# Reading a minibinder interface on methylmalonyl-CoA epimerase

The starting design is a 74-residue minibinder that lays its first helix across the target, methylmalonyl-CoA epimerase from Desulfosporosinus. A short loop leads into that helix, and a second helix adds contacts along one side. All the structures and binding effects described here are computed, and none comes from an experiment.

Target sequence: MDLQLKLDHLGIAVKNLDEAISVYLGLGLSCSQVETIPEQKVRTATLPLGDTNLELLEPMEDDSPVGKFLASRGGGIHHLALQVANIEEKLLELENSGLRLIDKIPRNGLGGSRVAFIHPQSTFNTLIELVQRRGQV

Starting binder: QKEFNHPASQAIYAIMFVMFEEAKDELKEMIKNGEISSKEAEKKLKKLLEDFSKYMPKKGIKELEAMYEEFLKQ

Predicted structure:
């Protein structure tokens, strides 16, 4: 049911991935994967936390997208993702409530997921992602 | 298009769109305040469009181009 919103993941921009991983390991988290996305010059680390993941984002270059984000915002939360049961219904509901959407039509995501973004103007400068996972019960 | 389906990539595209829009709005305010000429602002925003286009698929680039064209209309 769409009343069962839950946090899917939290993206956190960091200046140094290895240092950030060490801090979170010291807090008691684990690191399940480190990846590079060459197209956007970013390294990522996935840190499972209960039913949620933290996703750390390190720019490989200062003028890359995440590098520009860090320069502008100083670091911290890049985005948060909320898992929804029916993304089209949620998007219509939010738009009817007066929220500004970046995406009115979902995008295809990894693993058959579907994603859409709420414009931060409506959410106090927080980029919120909606994600519908395939095959999730 | 797997490189554009990664959760991080999708969020990075979304924030680039927002950052470009913020830059556009800031430049409009600076023109209004006399801090920059329209020609200088257009050049700055065009350069940002070129910089961001390096990291976006064609569809995302067209979205930024539409905002740039809107800016030219003032």
């Amino acid at each position: 049911m769409d009343l069962q919103l839950k946090l899917d993941h939290l993206g956190i921009a960091v200046k140094n991935l290895d240092e950030a991983i060490s801090v979170y390991l010291g807090l008691g988290l684990s690191c399940s994967q480190v990846e590079t996305i060459p197209e956007q010059k970013v390294r990522t680390a996935t840190l499972p936390l209960g039913d949620t993941n933290l996703e750390l984002l390190e720019p490989m270059e200062d003028d890359s997208p995440v590098g520009k984000f860090l320069a502008s915002r100083g670091g911290g939360i890049h985005h948060l993702a909320l898992q929804v049961a029916n993304i089209e219904e949620k998007l219509l509901e939010l738009e009817n409530s007066g929220l500004r959407l970046i995406d009115k039509i979902p995008r295809n995501g990894l693993g058959g997921s579907r994603v859409a973004f709420i414009h931060p103007q409506s959410t106090f400068n927080t980029l919120i992602e909606l994600v519908q996972r395939r095959g999730q019960v | 298009q797997k490189e554009f389906n990664h959760p991080a990539s999708q969020a990075i595209y979304a924030i680039m769109f927002v950052m470009f829009e913020e830059a556009k709005d800031e430049l409009k305010e600076m023109i209004k305040n006399g801090e920059i000429s329209s020609k200088e602002a257009e050049k700055k925003l065009k350069k940002l469009l070129e910089d961001f286009s390096k990291y976006m698929p064609k569809k995302g680039i067209k979205e930024l181009e539409a905002m740039y064209e809107e800016f030219l209309k003032q």

In the binder's leading loop, N5 and H6 reach the target's L110 and E35. Along the first helix, A11, I12, A14 and I15 meet a largely hydrophobic surface that includes the target's V66, F69, F117 and L127. Farther on, the binder's E21 and E22 form salt bridges with the target's R100 and R73. From the second helix, F52 and Y55 rest against the region around the target's K68 and P65.

Each mutant is compared with the parent sequence, the best design up to that point, which begins as the starting design. Mutations always refer to binder residues.

## The acidic pair and the leading loop

V18->A + E21->R + K54->E gives a far poorer predicted binder. In the parent, V18 lies against the target's H119 and P120, E21 pairs with R100 and hydrogen bonds to H119, and K54 only grazes E39. The mutant cannot be placed reliably, so its contacts are unknown. A smaller side chain at 18 and two charge reversals beside now like-charged target residues could all contribute.

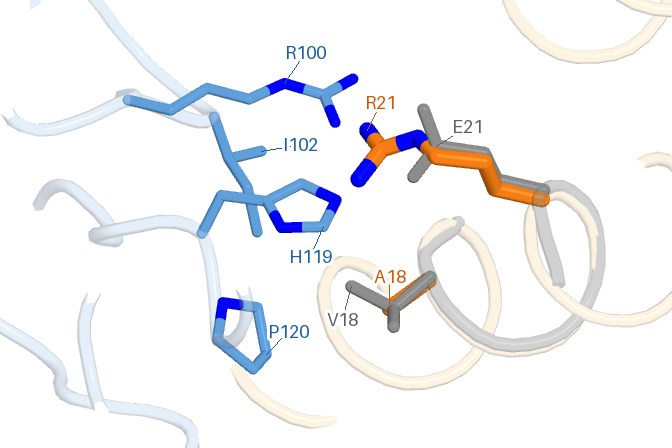
V18->A and E21->R overlaid on the parent's pose near the target's R100, H119 and P120, with old side chains gray, new ones orange and target residues blue. In every panel, a dashed line is a polar contact in that particular model; the text goes by what most predictions agree on, which may be fewer bonds.

With N5->H, predicted binding is about the same. N5 touches the target's G109 and makes a backbone-to-backbone hydrogen bond with L110, whereas histidine only brushes L110. Those loop contacts appear dispensable, and the parent stays.

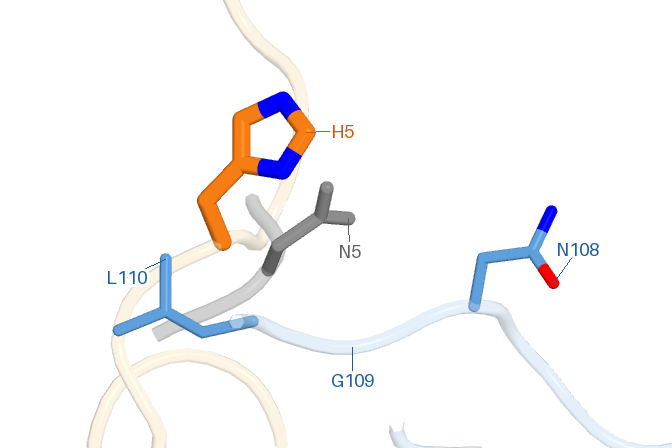
N5->H beside the target's N108, G109 and L110.

E21->D + E22->R + F52->M is a much poorer predicted binder, with no dependable placement on the target. Aspartate shortens the reach toward the target's R100, arginine puts a positive charge where E22 paired with R73, and methionine replaces the ring against K68. Repulsion from R73 is plausible, though the three effects cannot be separated.

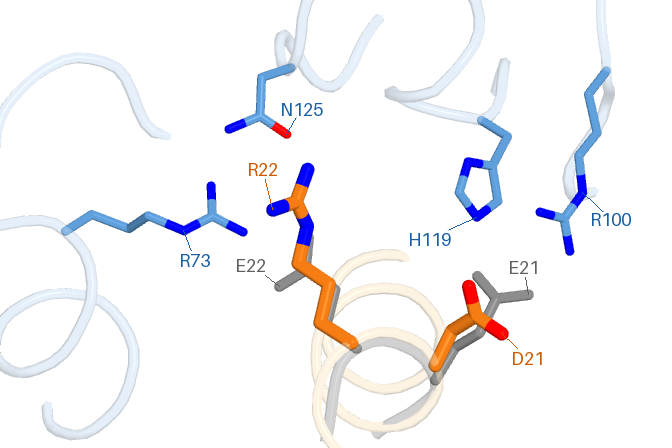
E21->D and E22->R laid onto the parent's pose, with the target's R73, R100 and H119.

Y13->F + V18->K also makes a far poorer predicted binder, and its position is uncertain. Y13, which rests on the target's Q40, loses only a hydroxyl. The more drastic change, and the likelier culprit, swaps the compact valine against H119 and P120 for a long, charged lysine.

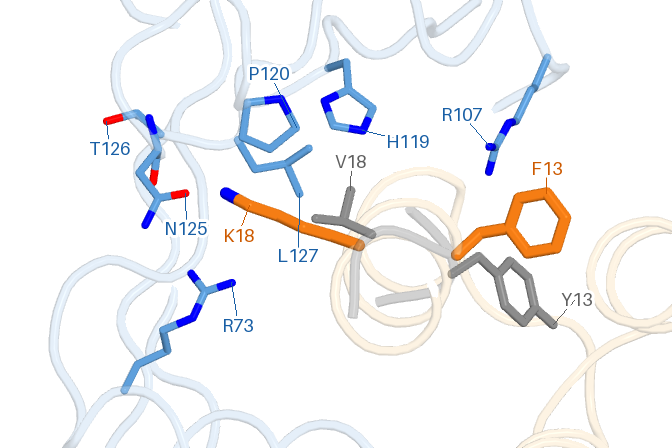
Y13->F and V18->K superimposed on the parent's pose, near the target's R107, H119 and P120.

E3->Q + E21->R is a poorer predicted binder. Glutamine removes a negative charge near the target's E39, which looks harmless, but arginine again replaces the partner of R100 with a like charge. No trustworthy pose emerges, so blaming position 21 is an inference.

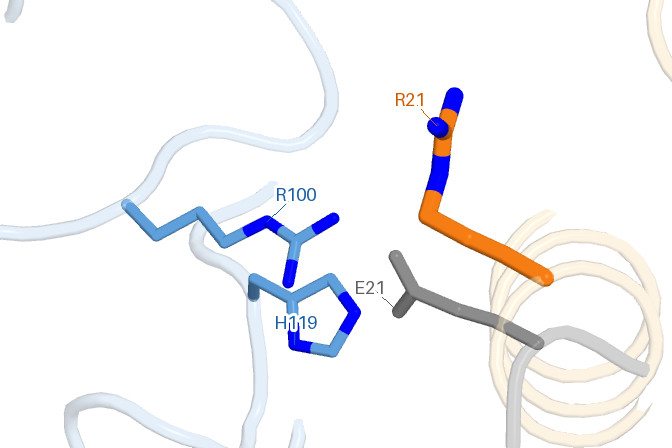
E21->R next to the target's R100 and H119.

## The helix faces and their polar edges

Q10->H + Y55->H leaves predicted binding essentially unchanged. H10 keeps the hydrogen bond to the target's N108 backbone and the contacts with V115 and F117, but now leans on R107 without hydrogen bonding to it. H55 retains P65, gives up tyrosine's contacts with Q40, K41 and S64, and bonds to the D63 backbone. The pair is tolerated but not carried forward.

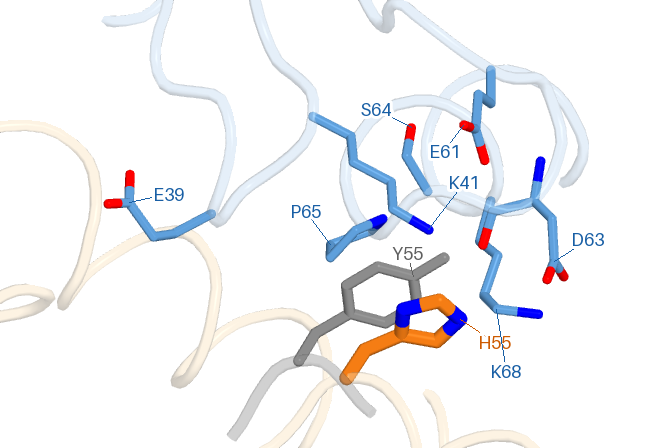
Y55->H among the target's K41, D63, S64 and P65.

A14->G alone yields a poorer predicted binder that cannot be positioned with confidence. The alanine methyl sits against the target's F117 and L127. Glycine removes that small hydrophobic contact and also tends to destabilize helices, and either effect could explain the result.

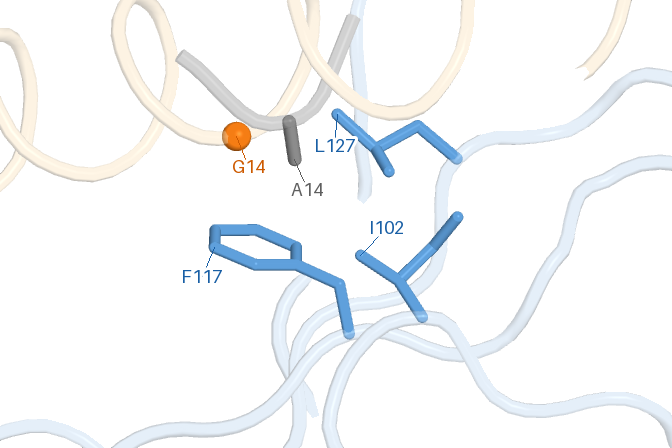
A14->G facing the target's I102, F117 and L127.

N5->A + E21->M + F52->L is neither a better nor a poorer predicted binder. A5 touches the target's L110 without the backbone bond, M21 rests against H119, and L52 has no consistent partner. The binder's D25 takes over the salt bridge to R100, while E22 trades R73 for contact with H119 and Y55 bonds to the D63 backbone. I15 and M19 both lose F69. E21 is thus replaceable in this setting, perhaps because another acid covers for it. The parent is retained.

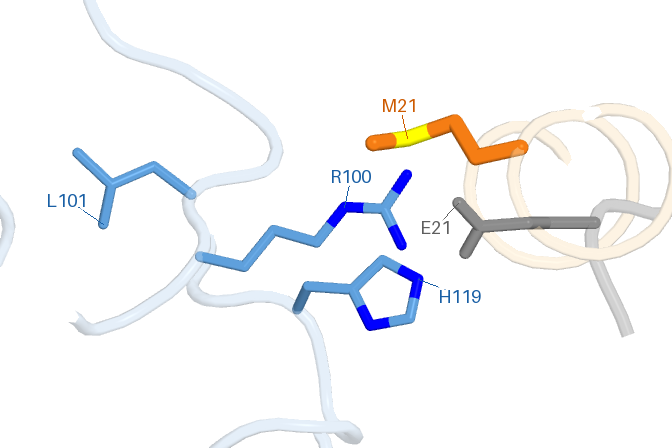
E21->M near the target's R100 and H119.

On its own, E22->L produces a far poorer predicted binder with no reliable pose. Leucine cannot form the salt bridge to the target's R73, and it puts a greasy group at a charged edge.

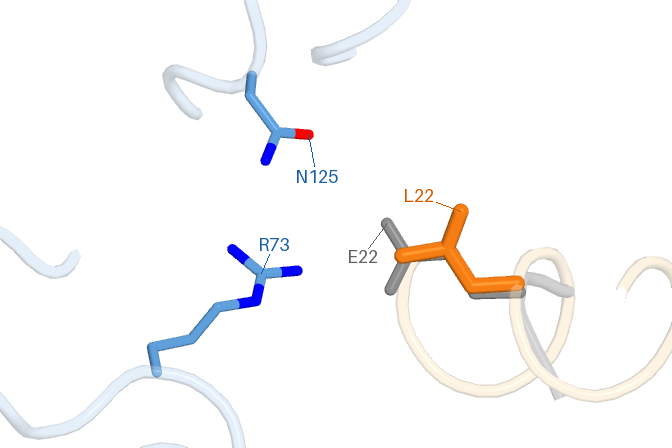
E22->L set onto the parent's pose, beside the target's R73 and N125.

E22->Q is a poorer predicted binder too, by a smaller margin, and its placement is also uncertain. Glutamine keeps glutamate's size and polarity but lacks its charge. Since the earlier triple mutant tolerated losing the R73 bridge while keeping E22, the acid may matter beyond that one pairing.

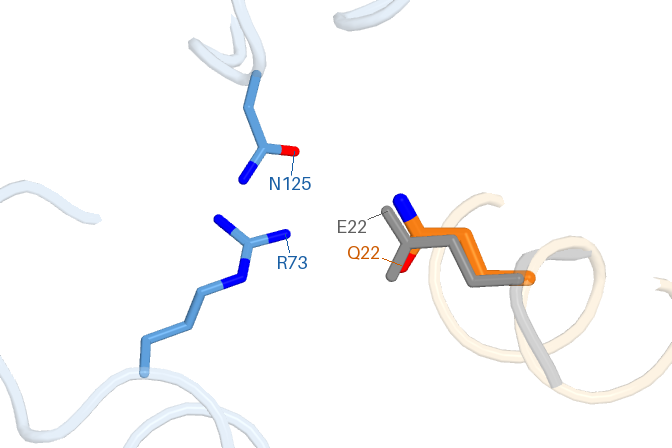
E22->Q with the target's R73 and N125.

E3->K + N5->S is a comparable predicted binder to the parent, which stays. K3 still touches the target's E39, ending the like-charge pairing without forming a salt bridge. S5 loses G109 but keeps the backbone bond to L110. The tolerance at position 3 strengthens the suspicion that E21->R was the problem in E3->Q + E21->R.

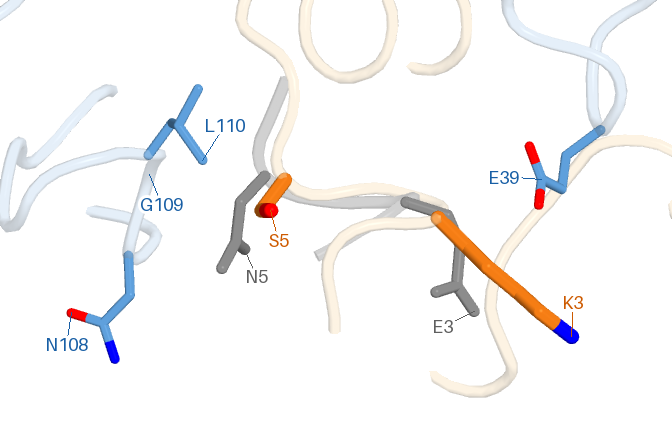
E3->K and N5->S near the target's E39, G109 and L110.

Q10->R + Y13->W + Y55->E is a poorer predicted binder, and the model cannot settle where it sits. Arginine replaces a hydrogen-bond partner of the target's R107 with a like charge, tryptophan adds bulk near Q40, and glutamate removes the ring lying against P65. Any of these might be responsible.

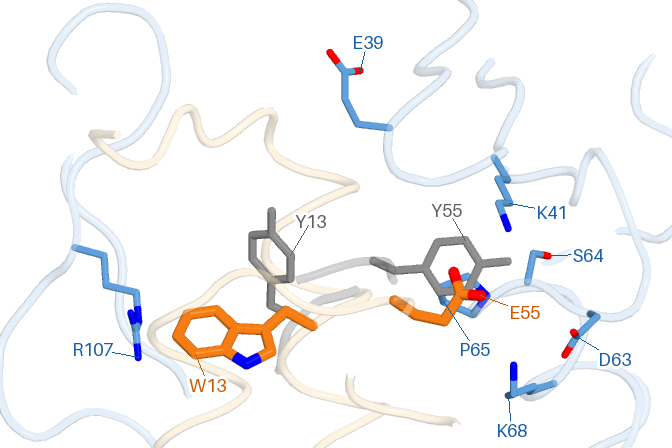
Y13->W and Y55->E with the target's K41, D63, P65 and R107.

## The F69 patch and the nearby arginines

I15->M makes a better predicted binder and becomes the parent sequence. Methionine touches the same target residues as isoleucine, F69, H78 and L127, and elsewhere the binder's D51 gains contact with K68. The contacts alone do not explain much, but a longer, unbranched side chain may fit this hydrophobic patch more comfortably.

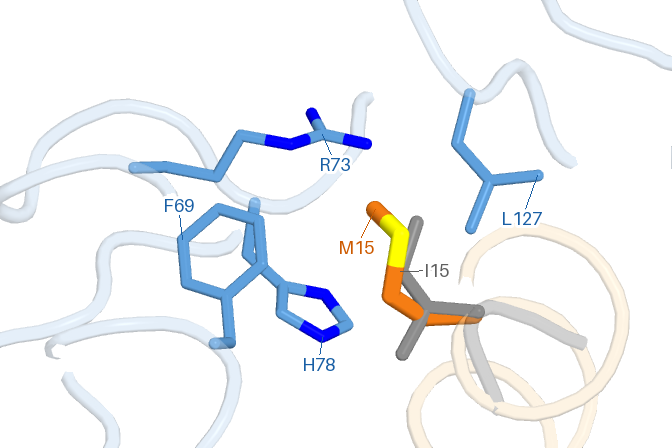
I15->M against the target's F69, H78 and L127.

On this new parent, E21->A + E22->L is a much poorer predicted binder, without a credible pose. It removes the acids that pair with the target's R100 and R73, along with the hydrogen bond to H119. E22->L was already very costly alone, so the share due to alanine is unknown.

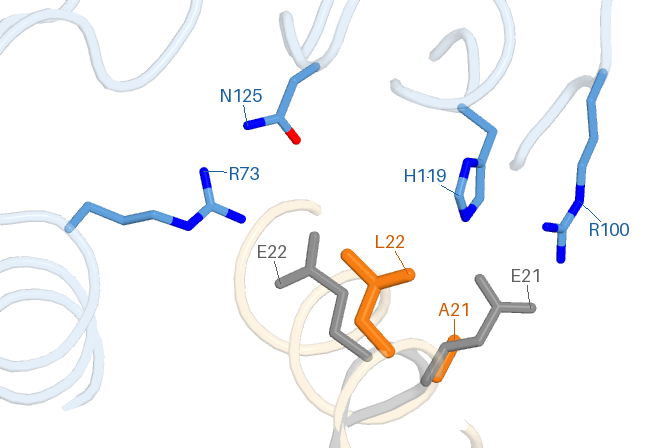
E21->A and E22->L overlaid on the parent's pose, with the target's R73, R100 and H119.

## The strand surface and the Q40 rim

E3->N + A8->L + Y55->H is a better predicted binder, and all three mutations are carried forward. A8 only skims the target's strands, whereas leucine reaches far enough to settle against T44, E55 and L57. E3 has no stable contact in this parent, but N3 hydrogen bonds through its backbone to E39. H55 keeps Q40 and P65, loses K41 and S64, and adds hydrogen bonds involving the E39 backbone and Q40. The binder's Q10 loses its bond to N108. Filling space at position 8 is an appealing explanation, but no mutant isolates it.

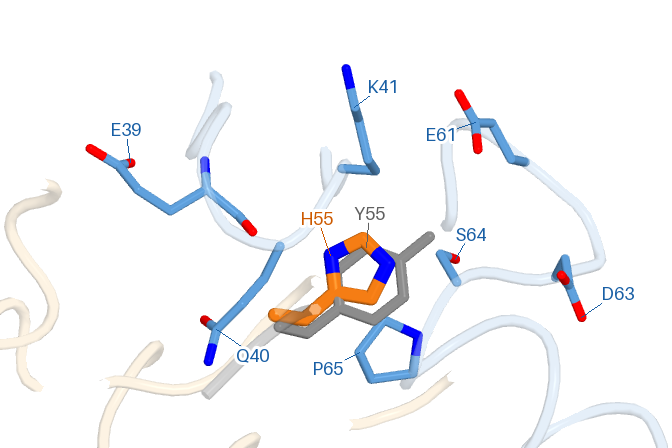
Y55->H beside the target's E39, Q40 and P65.

A11->F + F52->Q gives a far poorer predicted binder. Phenylalanine keeps alanine's partners, the target's H79 and F117, and adds H9, A81 and E129, while Q52 loses K68. The binder's H6 gains contact with E35 and Y13 bonds to Q40, but L8 loses L57, S9 loses its backbone bond to Q40, and Q10 loses its bond to R107. The big ring may be wedging the helix out of place. Losing F52 was tolerated once before, which points toward position 11 without proving it.

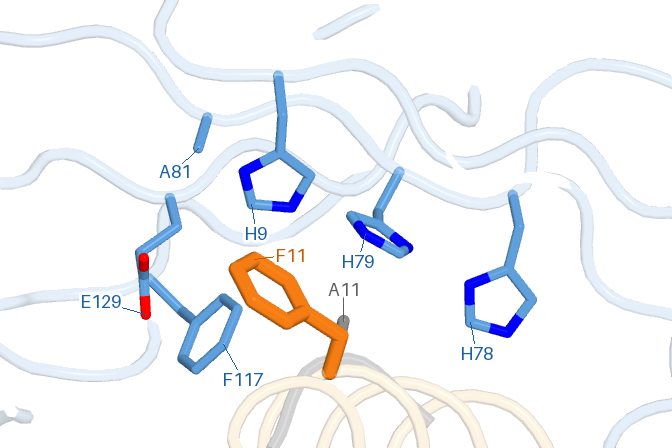
A11->F among the target's H9, H79, A81, F117 and E129.

F4->Y + A14->E + E22->V is likewise a much poorer predicted binder, with no clear placement. Tyrosine adds a hydroxyl to a ring resting on the target's E39 and Q40. Glutamate brings bulk and charge to the hydrophobic spot by F117 and L127, and valine removes the partner of R73. The last two both alter positions that single mutations have shown to be sensitive.

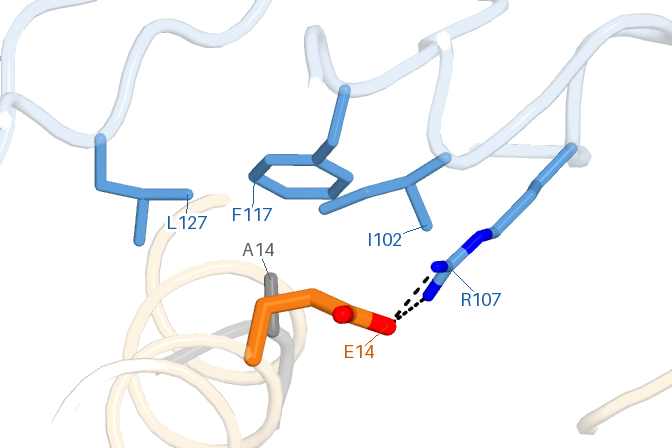
A14->E near the target's I102, F117 and L127.

Y13->I + M30->K is a better predicted binder and becomes the parent. Y13 leans on the target's R107 in the preceding design, while isoleucine only brushes R107 and Q40. Position 30 has no lasting target contact before or after. The binder's L8 gains I37, and S9 exchanges its hydrogen bonds to Q40 for simple contact. These shifts offer no clear reason for the gain, and neither mutation can be credited alone.

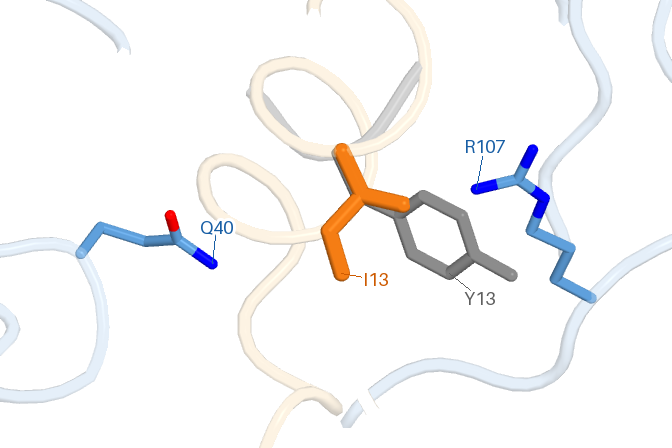
Y13->I with the target's Q40 and R107.

## The whole interface

The best design overall carries E3->N + A8->L + Y13->I + I15->M + M30->K + Y55->H. It is a far better predicted binder than the start, and its interface is modelled with confidence.

Final binder: QKNFNHPLSQAIIAMMFVMFEEAKDELKEKIKNGEISSKEAEKKLKKLLEDFSKHMPKKGIKELEAMYEEFLKQ

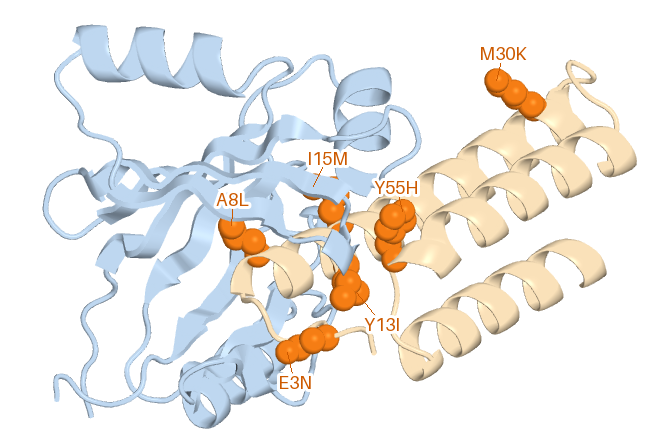
The final complex, with the target pale blue, the binder pale orange and side chains that differ from the start as orange spheres.

The predictions favor a helix whose hydrophobic face matches the target's contours. Methionine at binder position 15 suits the target's F69, H78 and L127, and it is the only gain traced to a single mutation. Leucine at 8 covers I37, T44, E55 and L57, with I12, V18 and M19 extending the contact surface. Alanine looks best at 11 and 14, against the target's F117, since mutants with a ring at 11, or glycine or glutamate at 14, all fare worse.

At the edges, the predictions favor glutamate at binder position 22 near the target's R73, and an acid within reach of R100, supplied by E21 or possibly D25. Histidine at 55 fits the target's Q40 and P65 rim, while binder positions 3 and 5 accept several side chains. The changes to avoid are removing the charge at 22 and, on the less direct evidence of combined mutations, placing positive residues at 18, 21 or 22.